# Shaping an antibody Fv around a staphylococcal N-acetyltransferase loop

A glycine sat in the middle of this binding site, on a loop between two strands of a Staphylococcus N-acetyltransferase. Having no side chain, it left its backbone open to the antibody. Every structure and binding outcome described here came from computation, and none was measured.

Target sequence: MAEIKHGHNKFYVGDSEENPDAEMTYVPTGKDKIIIDHTGVDESLRGQGIAKQLVEAGVNYARENDIKILATCPFAKQVLEETPEYHDVLLKG

Starting Fv, heavy and light variable domains: VH: QVQLQQSGAELVRPGTSVKVSCKASGYTFTSHLMQWIKQRPGQGLEWIGVIVPKYDVMDYNANFKGKATLTADKSSSIVYMQLSSLTSDDSAVYFCARNANSKDPYLDYWGQGTTLTVSS VL: DVVMTQTPLSLPVSLGDQASISCSSSQSLLKNNIHLSHHWYLQKPGQSPKLLIYKESNRFSGVPDRFSGSGSGTYFTLKISRVEAEDLGVYFCSQTLMTVPTFGGGTKLEIK

Here is the predicted structure of the unmutated complex.
């Protein structure tokens, strides 16, 4: 199905990191935090669960690297808060 | 043109606090992170911390937790650093510097520096 | 933490000389999933540091082509093909990991 790739401060779908079909971007902040600040899926790909897969990729990356996630993107924030499985990497205020 | 203008030199007594400002101009303030860097006389550069003005999120070097507090005023495009419980070890030049962008965080523009002298 | 080690600490030169400054890192700046960037800054006497070379080899705006950066992994070099008086000062190498900059101890380029 969709192959999710890890680019520079993002996870994305498509052949071009610069113009992806879907992406989730983050801002690294200090040694062990990232702020997920944008999630976008091309209109033609919506409804396929790609945005949730992007969040899952971010969670796996955070686990592997001892990183905590703060989300300001509304979609990512909702997925992270509603998924107890992800709470090990969710940065609490 | 990008400019980071810092507040002037400070001569203060031990045990007090000081607040250093860094006014940004020439770019969209919330599009870049701001770093603070310490340099003691004849010494290297030491990272103090970073602030993300867009989201009001900060992180600090462990050596400066409890010493430095970073804040941002988005309406005036100013980042502040407060240093507390000052000792002679805090005497240094302090720089603000912005990241070139959020994805590639080299420091492309620096403030002129603020000299802090802590003297009894 | 990534430790950056510069050599030499002091580099006396005559104007017109070639100069070479070395920087090593305690861990590789080339990773599979994350690109770490190496940078060089120049601090002239009485001034703040200024960006010179970013991402290993790119000259920042206004930096003359007599400056060149190279290297990857754990070893990086700054070269100046013909030193001019305005090049004197302290050179710092730096890396950035997750927005955290760390700096080498500096190399003072000065007249013999």

Numbering runs sequentially along each chain, without an antibody numbering scheme. Antibody residues are marked heavy or light, and all others, including that glycine, G30, belong to the target. Each design was made from the parent sequence, meaning the best one up to that point.

## Heavy CDR3 at the edge of the site

Heavy K103G produced tighter predicted binding. The lysine had hydrogen-bonded to N9 through its backbone, whereas glycine only grazed N9, V27 and P28. Elsewhere, light I34 gained contact with N65 and heavy L33 lost V27. These shifts did not clearly explain the gain, but the design became the parent sequence.

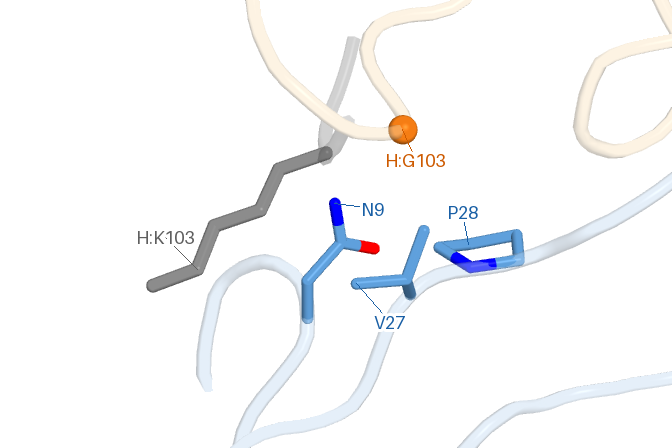
Heavy K103G near target N9, V27 and P28, with the old binder overlaid on the new pose, the old side chain gray, the new one orange and target residues blue. Throughout, dashed lines are the polar contacts of just the one model drawn; the discussion ignores those that don't recur across predictions.

With heavy S102Y, heavy D104N and light M98L together, predicted binding worsened sharply. The new tyrosine reached D37 and H38, the asparagine lacked the aspartate's hydrogen bond to H8, and the leucine still lay against P28 and I67. The pose shifted, and heavy Y55 lost its contact with I35 and its hydrogen bond to D37. No single mutation could be blamed, and all were dropped.

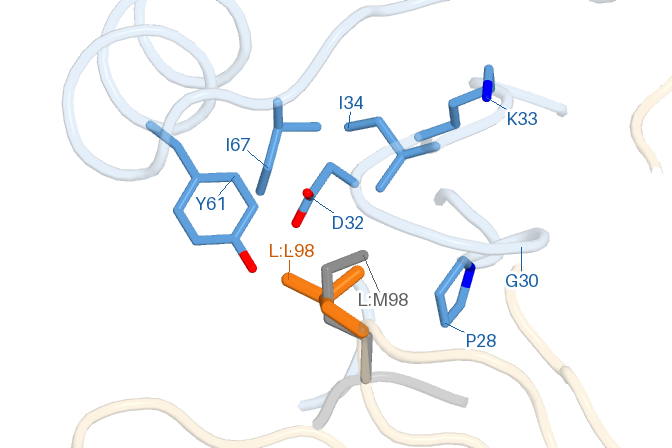
Light M98L among target P28, G30, Y61 and I67.

The heavy G103R variant was expected to bind more weakly than the parent sequence. Arginine packed against N9, hydrogen-bonded to the Y26 backbone and formed a salt bridge with D37, none of which glycine had done. The cost of ordering and desolvating a long, charged side chain may have outweighed these gains.

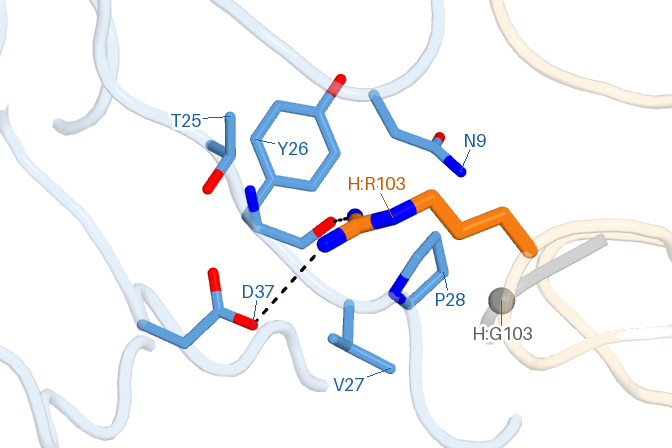
Heavy G103R with target N9, Y26 and D37.

After heavy G103T, the complex was predicted to form less readily. Threonine rested on N9 and made a backbone hydrogen bond to H8, while heavy D104 lost its own bond to H8. As with arginine, new polar contacts apparently brought no net benefit, and glycine stayed.

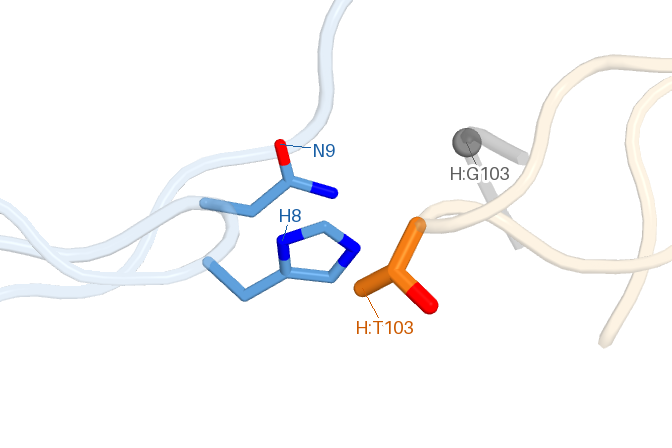
Heavy G103T beside target H8 and N9, with the old binder overlaid on the new pose.

## The strands and helix around the G30 loop

The antibody bearing heavy Y55V was predicted to stick far less well than the parent sequence. This CDR2 tyrosine had covered I35, D37 and T72 and hydrogen-bonded to D37. Valine kept only T72, probably because it was too short to span the patch, and it was discarded.

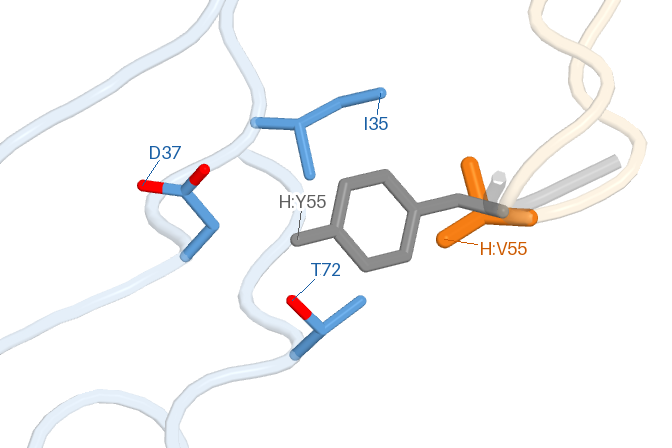
Heavy Y55V facing target I35, D37 and T72.

Light V100Y, in CDR3, made the antibody a better predicted binder and was carried forward. Tyrosine touched G30 and K31 just as valine had, but the heavy chain drew in: heavy L33 met V27, heavy W47 met G30 and heavy V50 met T29. The ring may have helped seat the target loop between the two chains.

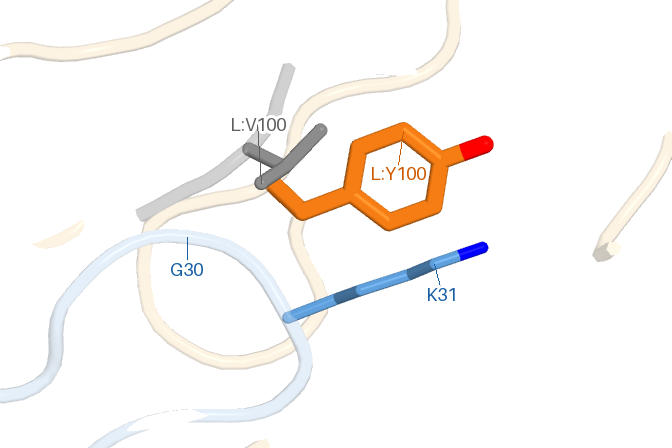
Light V100Y against target G30 and K31.

Combining light H35N, M98L and P101T gave tighter predicted binding. In CDR1, histidine had merely brushed Y61, while asparagine packed against it and hydrogen-bonded to both Y61 and N65 on the target helix. Leucine kept the methionine's contacts with P28, K31 and I67 but not D32, and neither residue at light 101 touched the target steadily. The new hydrogen bonds were a plausible cause, though no mutation was tested alone. All three entered the parent sequence.

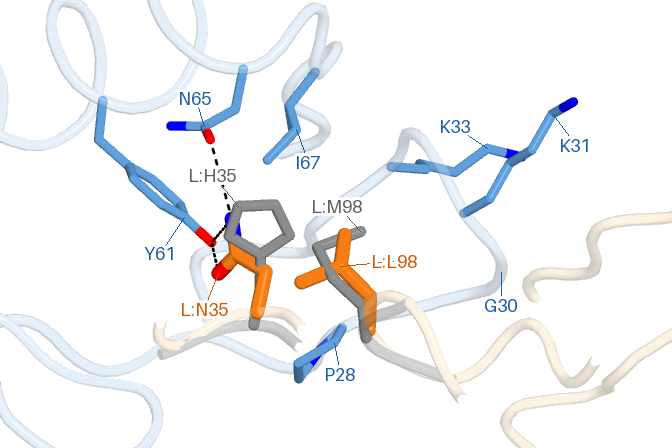
Light M98L and H35N near target P28, K31, Y61, N65 and I67.

With heavy V52I, heavy Y55F and light N35F, predicted binding fell steeply. Isoleucine kept T29 but lost the valine's contacts with V27 and I35. Heavy F55 covered the same patch as tyrosine, without the bond to D37, and light F35 could not make the asparagine's bonds to the helix. Heavy D59 gained a salt bridge with K33, yet losses on both chains seemed to dominate, and the set was dropped.

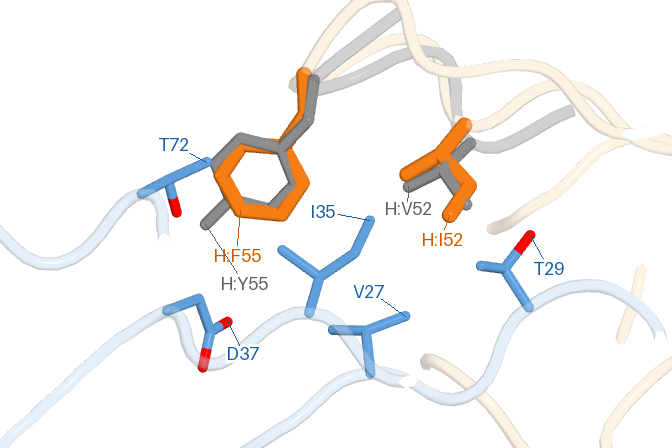
Heavy Y55F and V52I over target V27, T29, I35, D37 and T72.

The heavy V57A variant was expected to bind about as tightly as the parent sequence. Valine had leaned on I35 and L70, while alanine scarcely reached I35. That packing seemed to contribute little, but with nothing gained, valine remained.

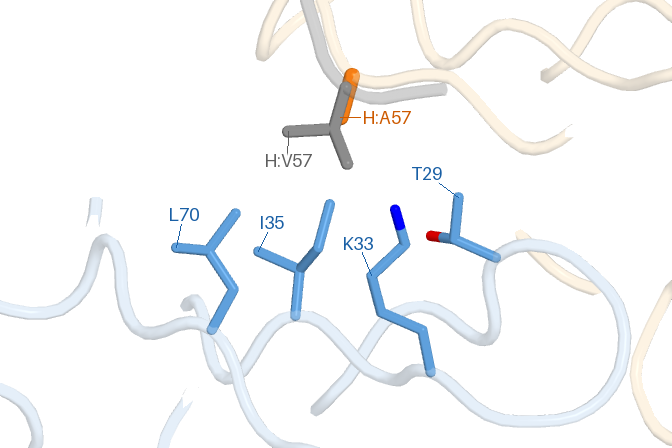
Heavy V57A near target I35 and L70.

## Light CDR3 and its neighbors

After light Y100G, the complex was predicted to form much less readily. The tyrosine's packing on G30 and K31 gave way to glancing contacts with P28, T29 and G30, and the antibody took a different pose. This supported the idea that the ring helped position the loop, and tyrosine was kept.

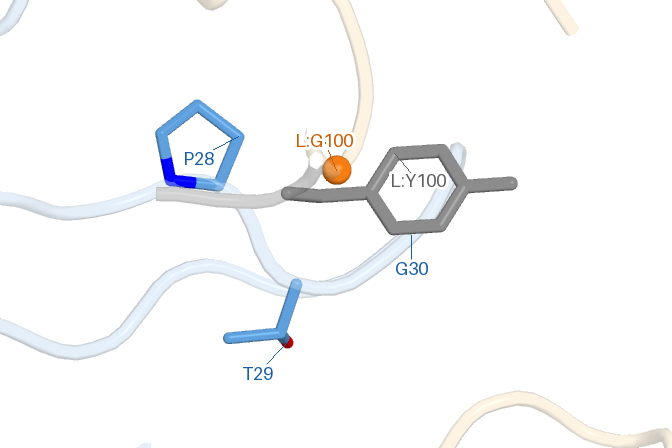
Light Y100G by target P28, T29 and G30, with the old binder overlaid on the new pose.

The antibody carrying light L98I was predicted to hold the target far worse than the parent sequence. Isoleucine still met P28 and I67 but lost K31. Light L97 also left K31, and light N35 lost its packing on Y61 and its bond to N65. Unlike leucine and methionine, isoleucine branches next to the backbone, which may have disturbed the surrounding loops. Leucine stayed.

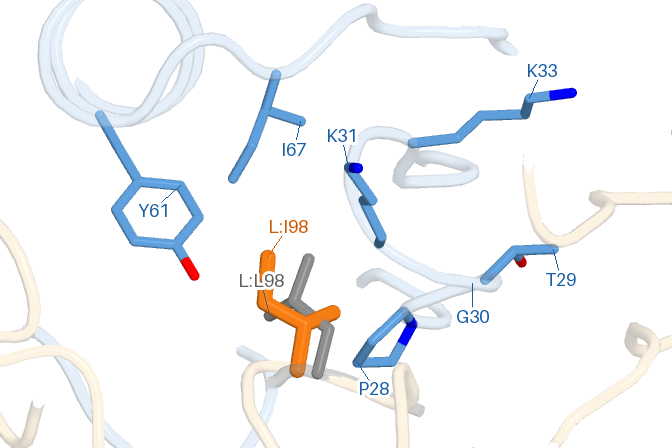
Light L98I among target P28, K31, Y61 and I67.

Heavy Y55F with light I34F and light T99S made an inferior predicted binder. Heavy F55 again lacked the bond to D37, and light F34 added G7 to the isoleucine's contact with H6. Serine preserved the threonine's hydrogen bonds to G30 but, lacking a methyl group, no longer packed on P28. Light N35 also loosened from the helix. The causes could not be separated, and the parent sequence stood.

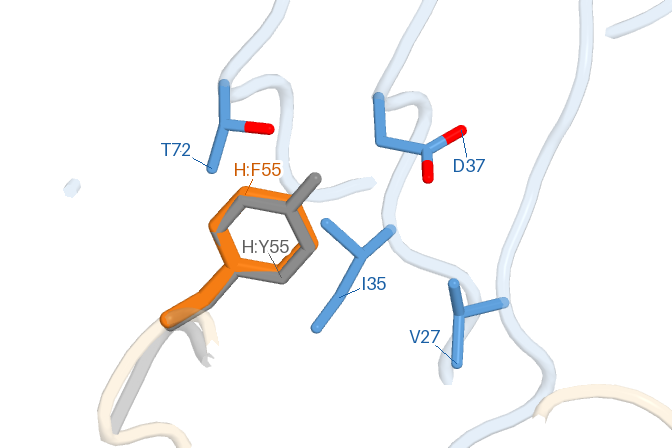
Heavy Y55F with target I35, D37 and T72.

## Across the heavy and light CDR3 loops

Heavy D104L left predicted binding essentially unaltered. Aspartate had hydrogen-bonded to H8, whereas leucine only skimmed N9. The bond was evidently dispensable, perhaps because water could replace it at this edge of the site. The mutation was not adopted.

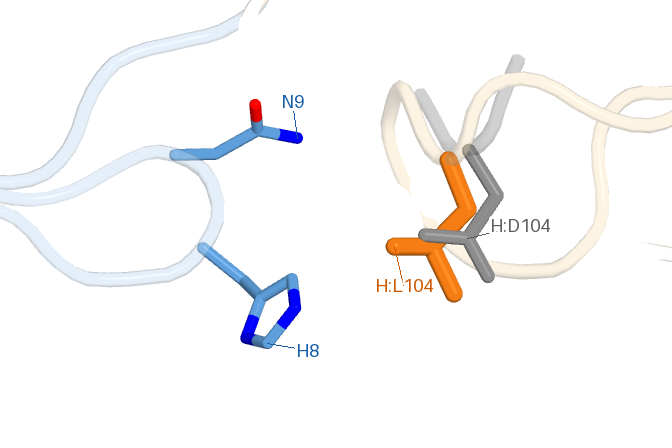
Heavy D104L near target H8 and N9.

With light Y100V, which restored the starting residue, predicted binding worsened greatly. Valine still touched G30 and K31, but heavy V50 and heavy D59 both lost T29. Tyrosine stayed, and its value again appeared to lie in how the heavy chain met the loop.

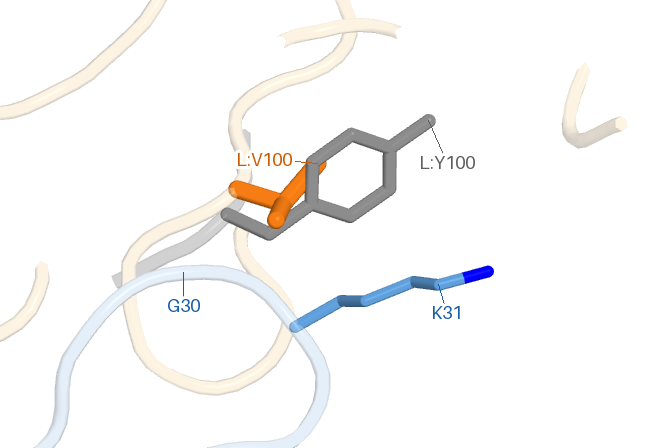
Light Y100V against target G30 and K31.

The heavy G103Y variant was expected to bind about as well as the parent sequence. Where glycine had grazed N9 and P28, tyrosine packed on V27, and heavy S102 gained a backbone bond to H8. However, heavy L33 lost V27, light L97 lost K31 and light Y100 lost G30. Gains and losses apparently balanced, so bulk alone was no obstacle here. Glycine was retained.

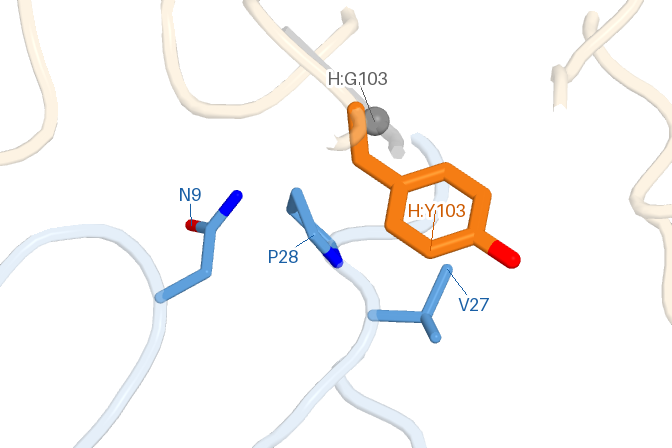
Heavy G103Y near target N9, V27 and P28.

## The heavy chain over the target strands

After heavy Y55M, light T99A and light Y100W, the complex was predicted to form far less readily. The pose changed, with methionine touching T72 and K77 instead of covering I35 and D37. Alanine lost the threonine's hydrogen bonds to G30, and tryptophan kept G30 but not K31. With both chains altered, no one mutation could be held responsible, and none was kept.

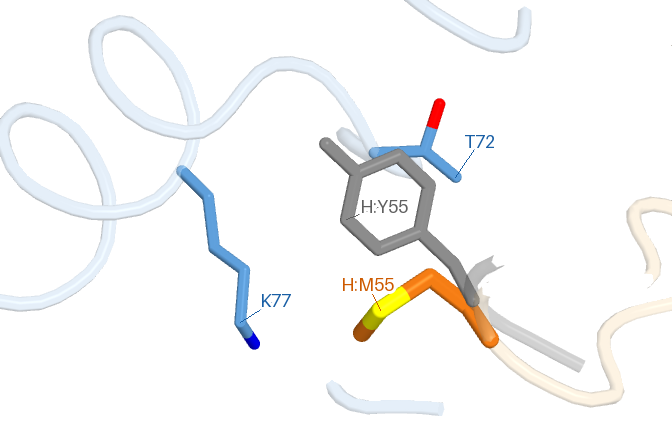
Heavy Y55M near target T72 and K77, with the old binder overlaid on the new pose.

The antibody bearing heavy Y55F alone was predicted to stick about as well as the parent sequence, which was left unchanged. Phenylalanine covered I35, D37 and T72 without the hydrogen bond to D37. Set beside the valine result, this suggested that the ring mattered more than the hydroxyl. It also pointed to the accompanying mutations as the likelier trouble in the earlier heavy Y55F combinations.

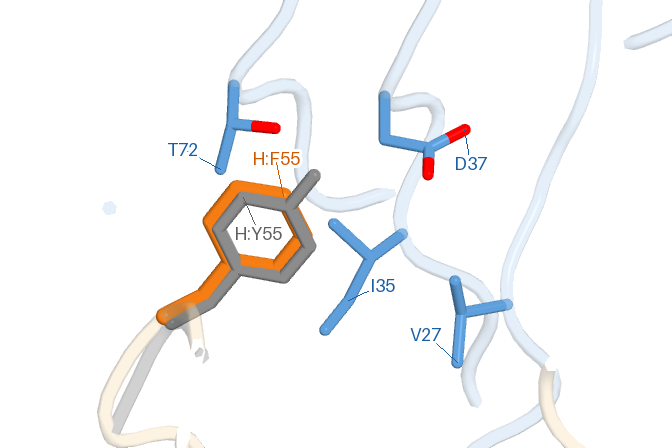
Heavy Y55F over target I35, D37 and T72.

Heavy L33F, in CDR1, made a markedly inferior predicted binder and was discarded. Phenylalanine touched V27 as leucine had, but heavy V50 lost T29, heavy V52 lost I35 and heavy M58 lost its backbone bond to K33. The larger ring probably nudged heavy CDR2 out of place, and a new salt bridge between heavy D59 and K33 did not compensate.

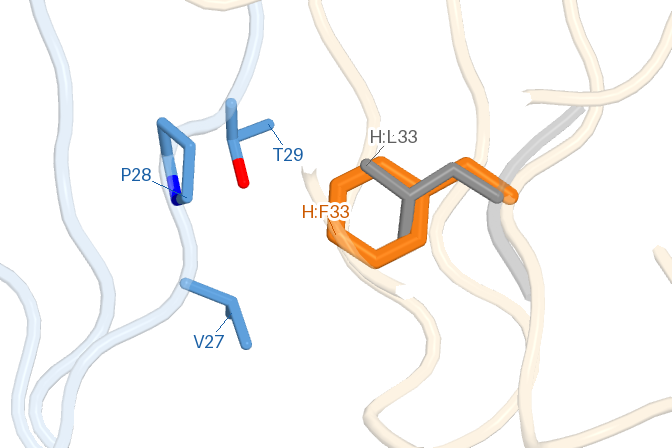
Heavy L33F beside target V27, P28 and T29.

## What the site favored

The best design carried heavy K103G and light H35N, M98L, V100Y and P101T. It was predicted to bind far better than the starting antibody, with a confidently modelled interface.

Its sequence: VH: QVQLQQSGAELVRPGTSVKVSCKASGYTFTSHLMQWIKQRPGQGLEWIGVIVPKYDVMDYNANFKGKATLTADKSSSIVYMQLSSLTSDDSAVYFCARNANSGDPYLDYWGQGTTLTVSS VL: DVVMTQTPLSLPVSLGDQASISCSSSQSLLKNNINLSHHWYLQKPGQSPKLLIYKESNRFSGVPDRFSGSGSGTYFTLKISRVEAEDLGVYFCSQTLLTYTTFGGGTKLEIK

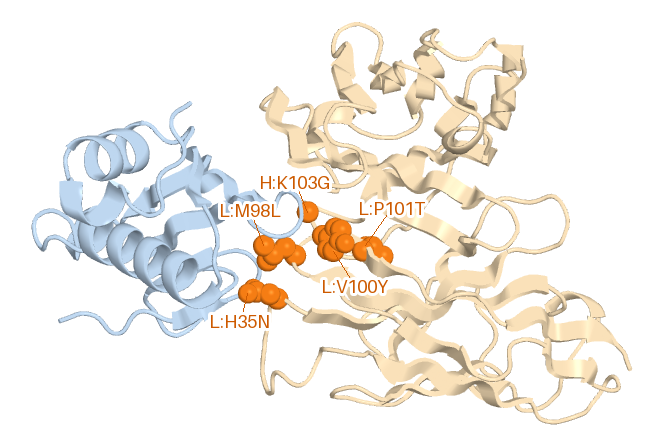
The whole final complex, with the target pale blue, the binder pale orange and side chains that differ from the start shown as orange spheres.

The predictions favored holding the G30 loop from both sides. On the light chain, that meant tyrosine at 100 against G30 and K31, leucine at 98 against P28 and I67, and threonine at 99 bonding to the G30 backbone. A small polar asparagine at light 35 reached Y61 and N65. The evidence for light 35 and 99 came only from combined mutations.

On the heavy chain, the predictions favored an aromatic ring at 55 over I35, D37 and T72, and leucine at 33 against V27, with heavy V50 and V52 packed closely on the target. Heavy 57 and 104 tolerated the substitutions tried, and heavy 103 accepted glycine or tyrosine.

They disfavored valine or glycine at light 100, isoleucine at light 98, valine at heavy 55, phenylalanine at heavy 33, and lysine, arginine or threonine at heavy 103. Added salt bridges never accompanied a predicted gain, while preserving the fit around the loop appeared to matter much more.